# Editing an antibody Fv against a PAS domain protein

The surface this antibody covers is made mostly of loops, with a few residues from helices. It mixes acidic and basic side chains with glycines, aromatic rings and a small nonpolar patch. It belongs to a PAS domain S-box-containing protein from *Catenuloplanes indicus*.

Target sequence: MAAAVMLPAGLSGADAETWLHEAPFGLLAQDDAADPRFVYANRTAQWLFGYDREEFTGLPSRLSAAAADRTARAEFLESVRRNGFVRGYRGLRVTREGRPFWTEDVTVWNLEAGQAALIPRWTDA

Starting Fv: VH: QVQLQQPGAELVKPGASVKLSCKASGYTFETNYMNWVKQRPGQGLEWIGNIFAFGGRTHYNEKFKNKATLTVDTSSSTAYMQLSSLTSDDSAVYYCANLGRYKAYWGQGTLVTVSA VL: DIVMTQAAPSVPVTPGESVSISCRSSKSIDLSDPFNFLYWFLQRPGQSPQLLIYRVSNRASGVPDRFSGSGSGTAFTLRISRVEAEDVGVYYCLQGSNKSATFGAGTKLELK

The two are predicted to dock like this:
């Protein structure tokens, strides 16, 4: 829903995928395993978290959250699972190298087999 | 308070192998690369390769592809480099290093001396 | 493979002078790719290398502002204004990515 609203008019299929991959917002997806793992990150998310595509693929998504925030994040994601989506989430994240930062106004929603997140804004921690 | 702890020296015989260790602390080991660097006495620095600790993916300088083998033990936050078929050309200081986009941390180096 | 060339193996300097150290790559370095890096390191006698500059022009934490980096494409420069005795050592550039890295041969800064 949110991704479809953000697409330029007339885009579909491969053009829409390219546009989302190159969008100025972060876009992430994870699977629904017991310890969920990233399955997609667009270029902005790769830059923001400091992982390239190969590093992101299969990485446990909990490793992108600050250790102190991981319990709250797990509770939040369970809430999303029950409710379908949540907007306005703020999470303390860490880059590959350990630099903390905030993701702001995050939308998280259920996929058929996992969850996705759209990160429109971030600030230094 | 990042630290990369390496043994100071190793004395080895030609033709043998040696396994050098680098114990990391002060950062999340799993999400970082460990890099290895060679420096012969009086010479410059040479990058040997790196390993991404989660999953153990490696990249090697072609020059060292048949000399060095990089591994990790994530439970102990320790990276290893095995050097095989040692010759006098392998006598050098070997550094481990965490080389990030914004920071770099180096071990103190291990002096490997290959002597009959 | 990219070759990094530091043409001057040594540079003599008097304290208080300014000096520039050059590093050239055999291919253009695409710095619009955030995963490509270009570092400058100082190795003082008997010590491990220490980071001075990351991503061409950014000083590492604790590095005095008399150190600055610049460059693009194939040509990169480390500038040291008002050289001090503690600045003696060998300066290395390093370029690379998560997949490969290459040092320059080093430039030794010596007091006259």
């Amino acid at each position: 829903m949110a991704a479809a609203v953000m697409l330029p008019a007339g885009l579909s299929g491969a053009d829409a995928e390219t546009w989302l991959h190159e969008a100025p917002f972060g876009l992430l997806a994870q699977d629904d395993a017991a310890d969920p793992r990233f399955v997609y990150a667009n270029r902005t998310a790769q830059w923001l978290f400091g992982y390239d595509r190969e590093e992101f693929t299969g990485l446990p998504s909990r490793l992108s959250a600050a250790a102190a925030d991981r319990t709250a994040r797990a509770e939040f994601l369970e809430s999303v699972r029950r409710n379908g989506f949540v907007r306005g989430y703020r999470g303390l994240r860490v880059t590959r190298e350990g630099r903390p930062f905030w993701t702001e106004d995050v939308t998280v929603w259920n996929l058929e087999a996992g969850q996705a997140a759209l990160i429109p804004r971030w600030t230094d921690a | 308070q990042v630290q990369l702890q390496q043994p100071g020296a190793e004395l080895v015989k030609p033709g043998a192998s040696v396994k050098l260790s680098c114990k990391a602390s002060g950062y999340t080991f799993e999400t970082n690369y460990m890099n290895w660097v060679k420096q012969r006495p009086g010479q410059g620095l040479e990058w040997i390769g790196n390993i991404f600790a989660f999953g153990g993916r490696t990249h090697y300088n072609e020059k060292f592809k048949n000399k060095a083998t990089l591994t990790v033990d994530t439970s102990s936050s320790t990276a290893y480099m095995q050097l095989s078929s040692l010759t006098s050309d392998d006598s050098a200081v070997y550094y481990c290093a965490n080389l990030g986009r914004y920071k770099a941390y180096w071990g103190q180096g291990t002096l490997v001396t290959v002597s009959a | 493979d990219i070759v990094m060339t530091q043409a001057a193996p040594s540079v003599p300097v008097t304290p208080g002078e300014s000096v520039s150290i050059s590093c050239r790559s055999s291919k253009s370095i695409d710095l619009s790719d955030p995963f490509n890096f270009l570092y400058w390191f100082l190795q003082r006698p008997g010590q491990s290398p220490q980071l001075l500059i990351y991503r061409v022009s950014n000083r590492a934490s604790g590095v005095p502002d008399r150190f600055s980096g610049s460059g693009s494409g194939t040509a990169f420069t480390l500038r040291i204004s008002r050289v001090e005795a503690e600045d003696v050592g060998v300066y290395y550039c390093l370029q690379g990515s998560n997949k490969s890295a290459t040092f320059g041969a080093g430039t030794k800064l010596e007091l006259k």

All structures and effects on binding described here come from computation, and none has been measured. Each candidate is compared with the parent, the best design up to that point. Antibody residues are marked VH or VL, and unmarked residues belong to the target. Numbering runs sequentially along each chain and follows no antibody scheme.

## 1. VH Phe52→Ala

VH Phe52, in CDR-H2, rests against the target's Tyr51, Glu55 and Arg96. With alanine there, predicted binding is much weaker, and the complex cannot be modelled reliably. A methyl group probably leaves empty the space where the ring bridged these side chains.

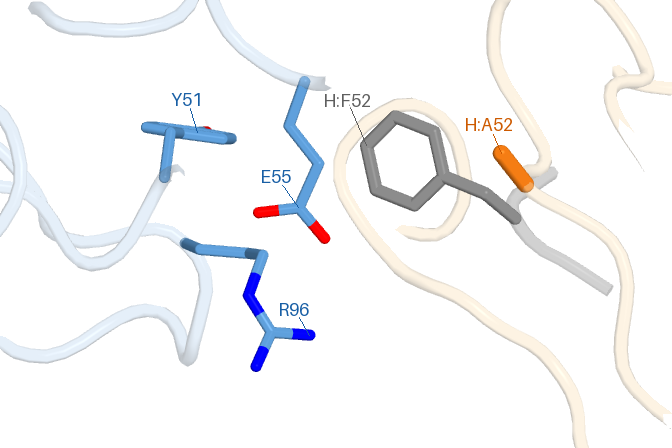
VH Phe52→Ala is shown near Tyr51, Glu55 and Arg96, with the old side chain gray, the new one orange and target residues blue. Dashes in these pictures mark polar contacts in a single prediction; a bond that most other predictions lack is treated as absent in the text.

## 2. VL Phe35→Ser

This CDR-L1 phenylalanine lies across Gln46, Gly50, Tyr51 and Asp52. The edit is computed to be unfavorable, and the Fv's placement becomes uncertain. A small polar serine likely gives up the ring's contact with nothing to compensate.

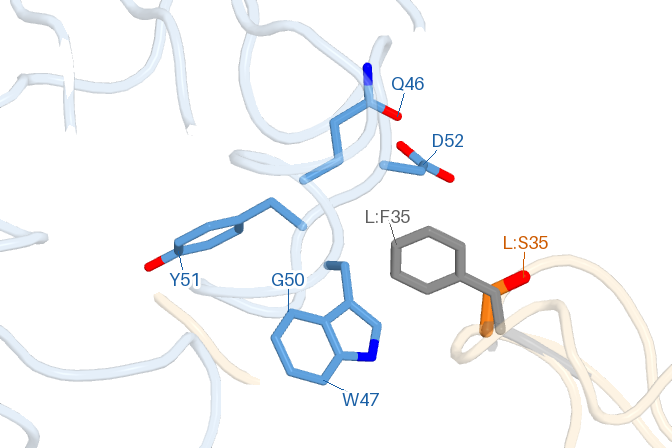
VL Phe35→Ser is shown with Gln46, Trp47, Gly50, Tyr51 and Asp52.

## 3. VH Lys103→Pro + VL Ile29→Leu

Neither VH Lys103 in CDR-H3 nor VL Ile29 in CDR-L1 keeps a steady contact with the target. The pair is computed to be strongly unfavorable, and no dependable binding geometry emerges. Lost contacts cannot explain this. Proline restricts the backbone and might distort CDR-H3, though its effect cannot be separated from the leucine's.

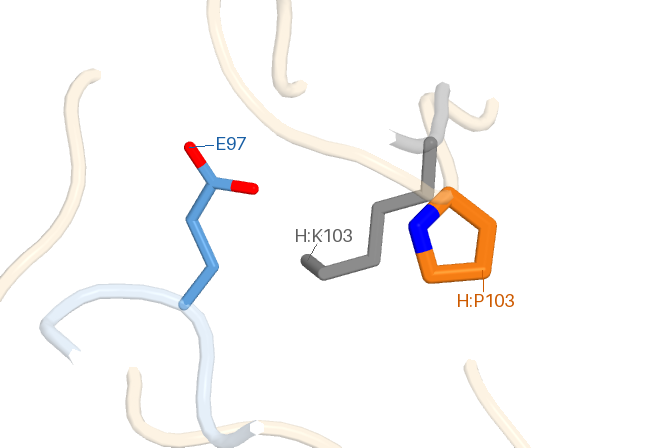
VH Lys103→Pro is shown near Glu97, with the candidate overlaid on the parent's pose.

## 4. VH Tyr33→Trp

VH Tyr33, in CDR-H1, hydrogen-bonds to Glu55 and packs against both Glu55 and Arg96. Predicted binding is weaker with tryptophan.

The indole keeps the interactions with Glu55, and VH Arg57 gains a salt bridge to Glu54. However, VH positions 31, 33 and 52 all stop packing against Arg96. The larger ring seems to disturb the close fit around that arginine.

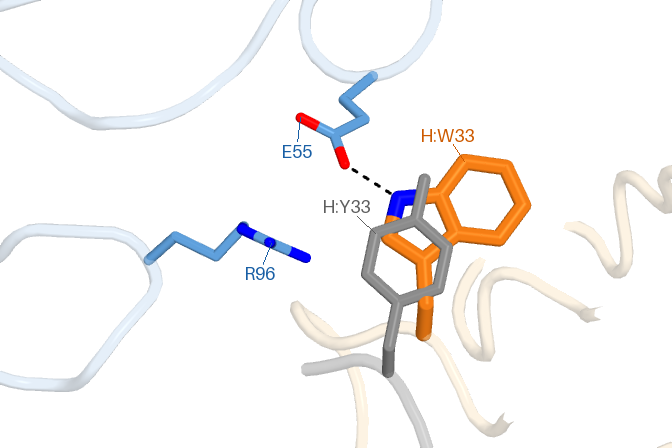
VH Tyr33→Trp is shown beside Glu55 and Arg96.

## 5. VH Asn32→Glu

VH Asn32, also in CDR-H1, forms a hydrogen bond with the backbone of Arg96. Glutamate is computed to be unfavorable and leaves the docking uncertain. Asparagine's amide can donate a hydrogen bond to a backbone carbonyl, which a carboxylate cannot do. The new charge may also be repelled by Glu97.

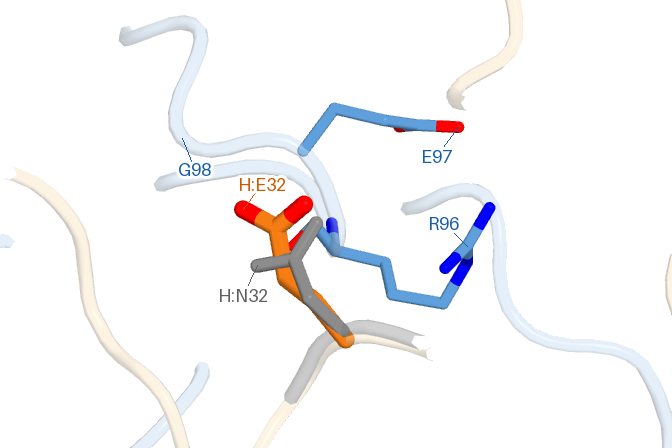
VH Asn32→Glu is shown with Arg96, Glu97 and Gly98.

## 6. VH Arg101→Thr

From CDR-H3, VH Arg101 reaches the backbone of Trp47 with a hydrogen bond. It also packs against Glu97 and bonds to it through its own backbone. With threonine, predicted binding is stronger, and this candidate becomes the parent.

The Trp47 bond disappears, but the backbone bond to Glu97 remains and the new hydroxyl bonds to Glu97 too. In CDR-H2, VH Phe54 gains contact with Gly58 and VH Arg57 forms a salt bridge with Glu54. A short hydrogen-bond donor may let the Fv settle more closely than a long, flexible arginine does.

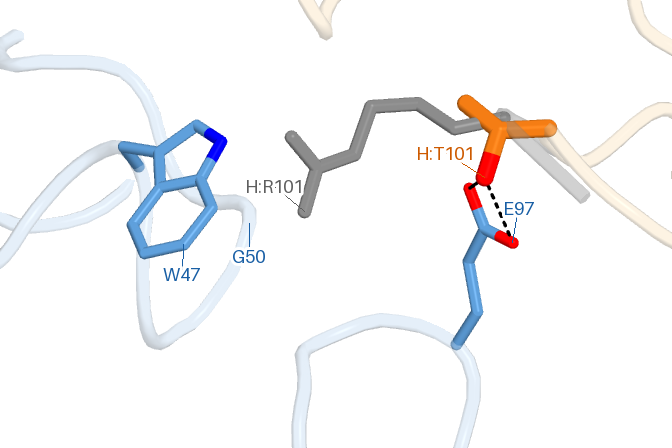
VH Arg101→Thr is shown with Trp47, Gly50 and Glu97.

## 7. VH Glu30→Pro + VH Phe52→Ile + VH Gly100→Thr

VH Glu30 in CDR-H1 only grazes Leu63, and VH Gly100 in CDR-H3 is similarly marginal at Glu97. VH Phe52 still spans Tyr51, Glu55 and Arg96. Predicted binding is far weaker for the combination, which has no well-defined position on the target. Loss of the ring is a plausible cause, given candidate 1, but adding proline or replacing glycine could also reshape a loop.

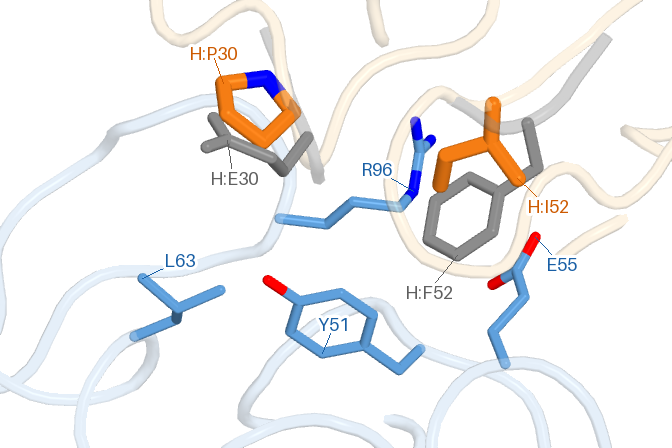
VH Phe52→Ile and VH Glu30→Pro are shown with Tyr51, Glu55, Leu63 and Arg96.

## 8. VH Tyr33→Arg + VH Phe52→Asp + VH Arg57→Gly

The rings of VH Tyr33 and VH Phe52 both contact Glu55 and Arg96, while VH Arg57 pairs with Glu54. These edits are computed to be highly unfavorable, and the resulting model is too uncertain to read. Charges that look complementary to Glu55 and Arg96 may be poor substitutes for aromatic packing, although the Glu54 partner is removed at the same time.

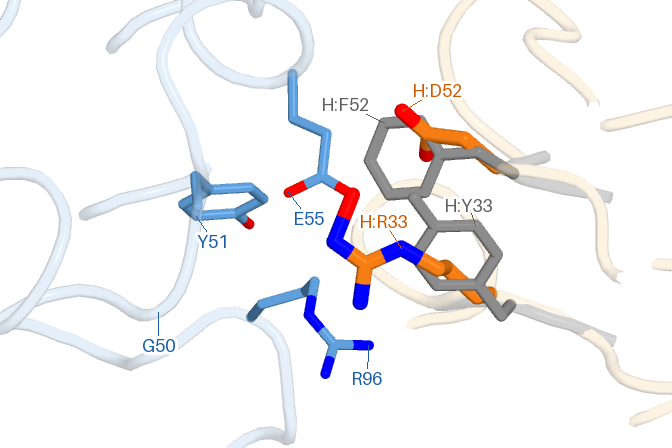
VH Tyr33→Arg and VH Phe52→Asp are shown with Gly50, Tyr51, Glu55 and Arg96.

## 9. VH Gly100→Asp

VH Gly100 has no side chain and makes only a glancing contact with Glu97. Aspartate here makes predicted binding much weaker.

It forms a salt bridge with Arg96, but also presses against Glu97, bringing like charges together. Repulsion, crowding or the loss of glycine's flexibility probably outweighs the new pairing. A charged edit has to suit all of its neighbors.

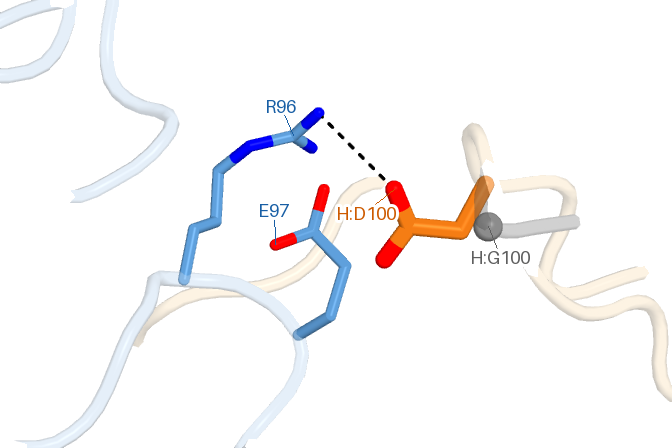
VH Gly100→Asp is shown next to Arg96 and Glu97.

## 10. VH Asn32→Val + VH Tyr33→Phe

VH Asn32 hydrogen-bonds to the Arg96 backbone, and VH Tyr33 to Glu55. The double edit is computed to be very unfavorable, with no trustworthy arrangement of the complex. Both replacements are similar in size to the originals but lack their polar groups. This suggests that shape alone is insufficient here, without showing which loss matters more.

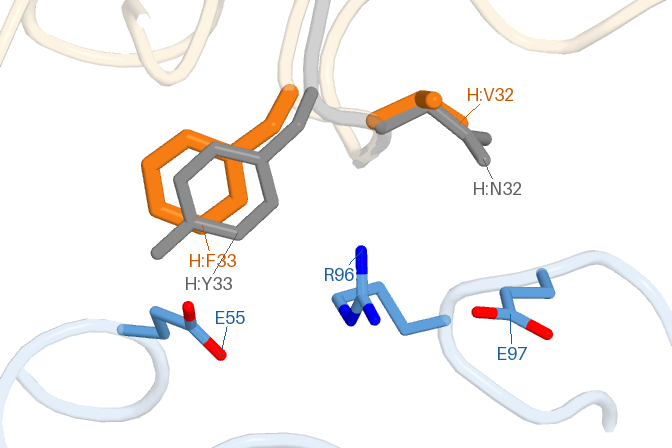
VH Tyr33→Phe and VH Asn32→Val are shown with Glu55, Arg96 and Glu97.

## 11. VH Phe54→Trp + VH Lys103→Phe

VH Phe54 covers Gly58, Leu59 and Pro60, whereas VH Lys103 has no lasting target contact. Together the edits are computed to be favorable, and both pass into the new parent.

VH Trp54 stays on Leu59 and Pro60, extends to Arg37 and hydrogen-bonds to the Gly58 backbone. An indole offers both a broad face and an NH donor, which suits a nonpolar patch beside exposed backbone. VH Phe103 adds packing against Glu97. Either edit, or both, could account for the gain.

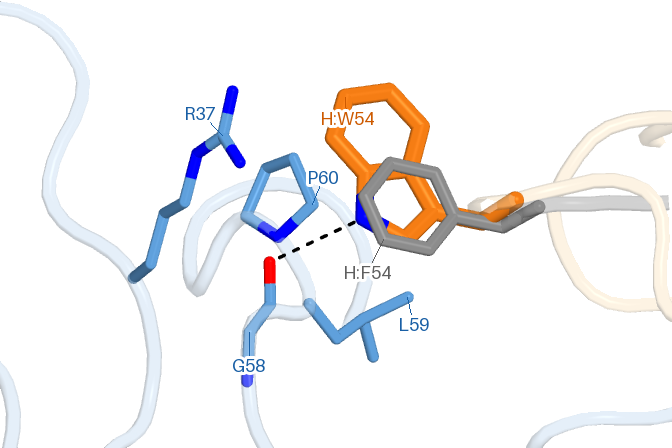
VH Phe54→Trp is shown with Arg37, Gly58, Leu59 and Pro60.

## 12. VL Ile29→Val

VL Ile29 makes no consistent contact with the target. Predicted binding is essentially unchanged with valine, so the parent is kept. Valine also stays clear of the target, and its similar branched shape probably supports the loop equally well.

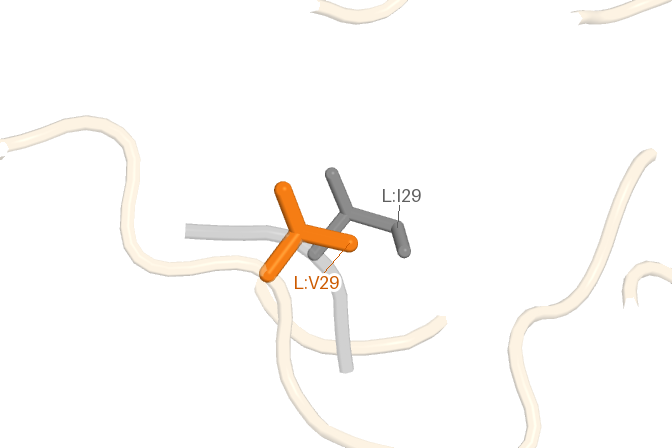
VL Ile29→Val is shown, with no target residue close enough to be drawn.

## 13. VH Phe52→Leu

In the parent, VH Phe52 continues to touch Tyr51, Glu55 and Arg96. Predicted binding is weaker with leucine.

The new side chain reaches only Glu55. Nearby, VH Trp54 gains packing against Glu55 and Gly58, but loses Arg37 and its hydrogen bond to the Gly58 backbone. Hydrophobicity alone appears inadequate at VH position 52, where a flat ring reaches more of the target and may help position its neighbor.

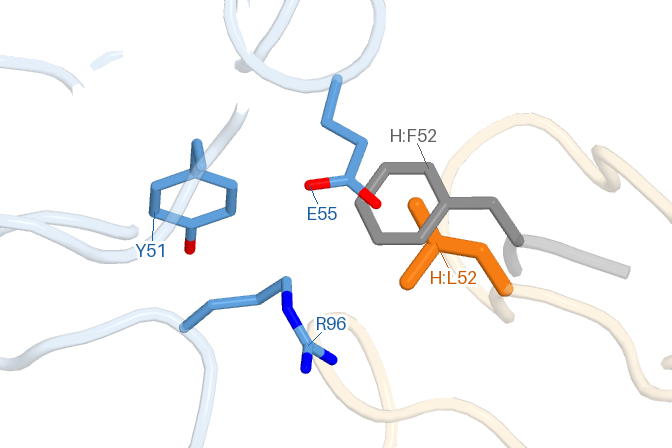
VH Phe52→Leu is shown with Tyr51, Glu55 and Arg96.

## 14. VH Thr101→Asp + VH Phe103→Tyr

Both residues lie against Glu97, and VH Thr101 hydrogen-bonds to it through side chain and backbone. The pair is computed to be strongly unfavorable.

VH Tyr103 still packs there, but VH Asp101 retains only the backbone bond. VH Thr31 loses a hydrogen bond to Arg96 and VH Trp54 leaves Arg37, while VL Phe35 picks up Gln46. Swapping a donor for an acid beside Glu97 is the likelier cause, although neither edit is tested alone.

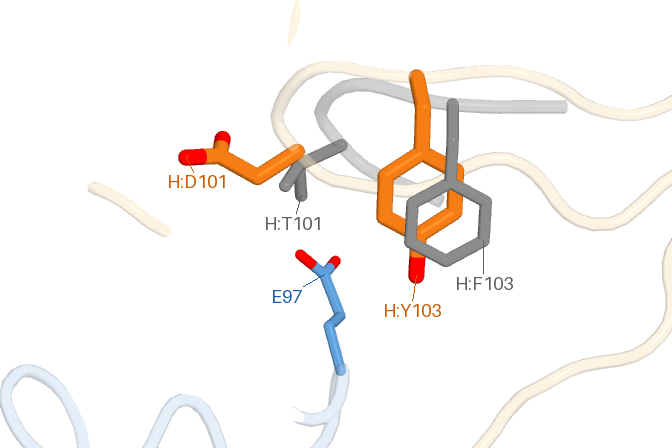
VH Thr101→Asp and VH Phe103→Tyr are shown around Glu97.

## 15. VL Ile29→Val + VL Phe35→Val + VL Asn98→Arg

VL Ile29 has no stable target contact, and VL Phe35 now rests on Gly50 and Tyr51. VL Asn98, in CDR-L3, only brushes Glu55 and Arg96. Predicted binding is stronger, and all three edits are carried forward.

VL Arg98 packs against Glu55, forms a salt bridge with it and hydrogen-bonds to the Gly50 backbone, though it also approaches the like charge of Arg96. Neither valine holds a steady contact, and VH Thr101 loses its packing against Glu97.

VL Ile29→Val was neutral alone, so the arginine is a plausible but unproven source of the gain. It may offset the loss of the VL Phe35 ring, for which candidate 2 had no compensation.

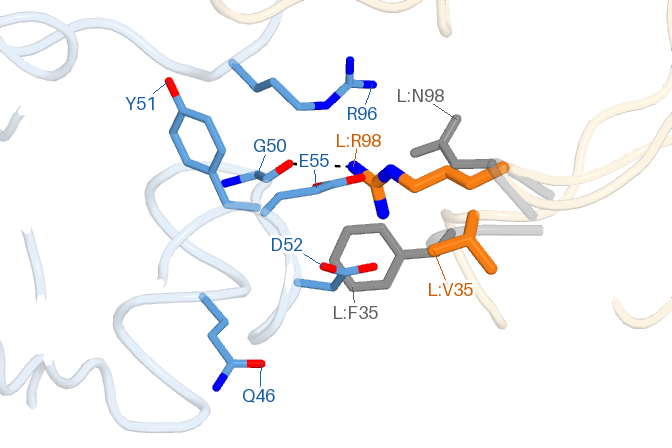
VL Asn98→Arg and VL Phe35→Val are shown with Gln46, Gly50, Tyr51, Asp52, Glu55 and Arg96.

## 16. VH Phe52→Ile + VH Arg57→Lys + VH Tyr102→Arg

VH Phe52 bridges Tyr51, Glu55 and Arg96, and VH Arg57 packs and pairs with Glu54. VH Tyr102, in CDR-H3, just skims Glu97. With these edits, predicted binding is far weaker.

VH Lys57 preserves the salt bridge, but VH Ile52 scarcely reaches Arg96 and VH Arg102 finds no steady partner. VH Trp54 trades its Gly58 hydrogen bond for packing, and VH Thr101 regains packing against Glu97. The missing ring at VH position 52 again fits the result, though the other edits may contribute.

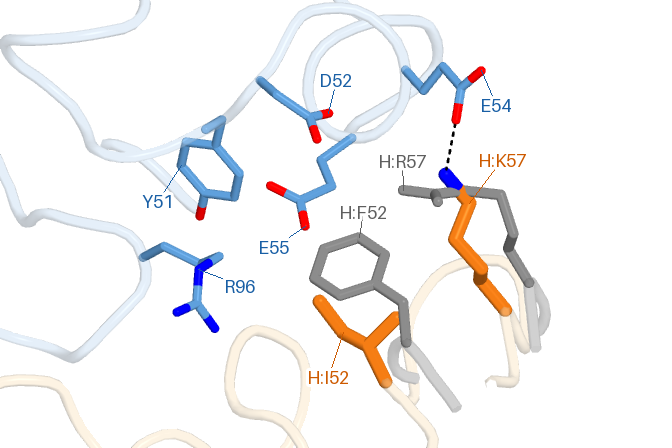
VH Phe52→Ile and VH Arg57→Lys are shown with Tyr51, Asp52, Glu54, Glu55 and Arg96.

## 17. VH Asn32→Trp + VH Arg57→Asn + VL Arg98→Leu

VH Asn32 bonds to the Arg96 backbone, VH Arg57 pairs with Glu54, and VL Arg98 engages Glu55 and Gly50. The combination is computed to be highly unfavorable, and the model cannot place the Fv with certainty. Removing the positive partners of both glutamates, while putting a bulky ring in place of a small amide, probably undoes too much of the polar interface.

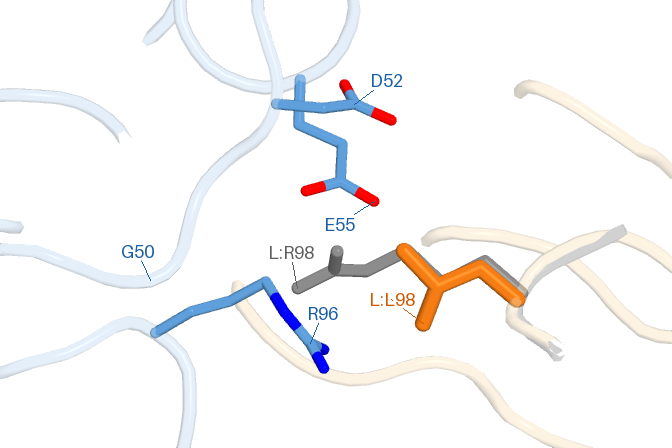
VL Arg98→Leu is shown with Gly50, Asp52, Glu55 and Arg96, with the candidate overlaid on the parent's pose.

## The resulting design

Candidate 15 is the best overall, with much stronger predicted binding than the starting Fv and a confidently modelled interface. It carries VH Phe54→Trp + VH Arg101→Thr + VH Lys103→Phe + VL Ile29→Val + VL Phe35→Val + VL Asn98→Arg.

Final Fv: VH: QVQLQQPGAELVKPGASVKLSCKASGYTFETNYMNWVKQRPGQGLEWIGNIFAWGGRTHYNEKFKNKATLTVDTSSSTAYMQLSSLTSDDSAVYYCANLGTYFAYWGQGTLVTVSA VL: DIVMTQAAPSVPVTPGESVSISCRSSKSVDLSDPVNFLYWFLQRPGQSPQLLIYRVSNRASGVPDRFSGSGSGTAFTLRISRVEAEDVGVYYCLQGSRKSATFGAGTKLELK

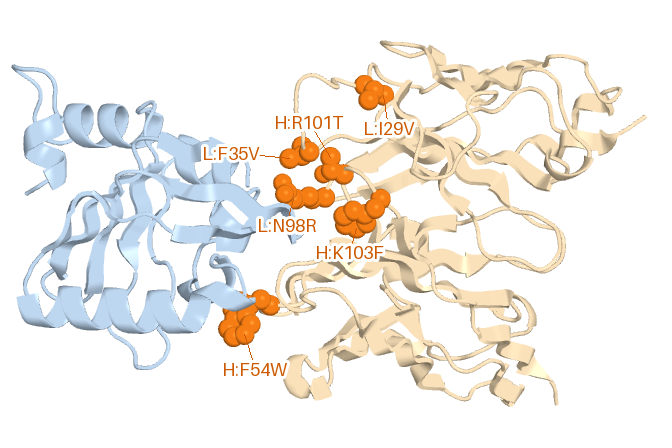
The whole final complex is shown with the target pale blue, the binder pale orange and side chains that differ from the start as orange spheres.

## What this target wants from a binder

The predictions favor a close fit around Tyr51, Glu55 and Arg96. Phenylalanine at VH 52 spans this center, with VH Thr31 also packing against Tyr51 and Arg96. Tyrosine at VH 33 combines a ring with a hydrogen bond to Glu55, and asparagine at VH 32 supplies a small amide for the Arg96 backbone.

Around that core, they favor a short hydroxyl side chain at VH 101 for Glu97. With less certainty, because the edits came in groups, they support tryptophan at VH 54 over Leu59 and Pro60, phenylalanine at VH 103, and arginines at VH 57 and VL 98 facing Glu54 and Glu55.

The predictions argue against nonaromatic residues at VH 52, a larger ring at VH 33, and dropping the VL 35 ring without compensation. They also disfavor acidic side chains near Glu97, even one that can pair with Arg96.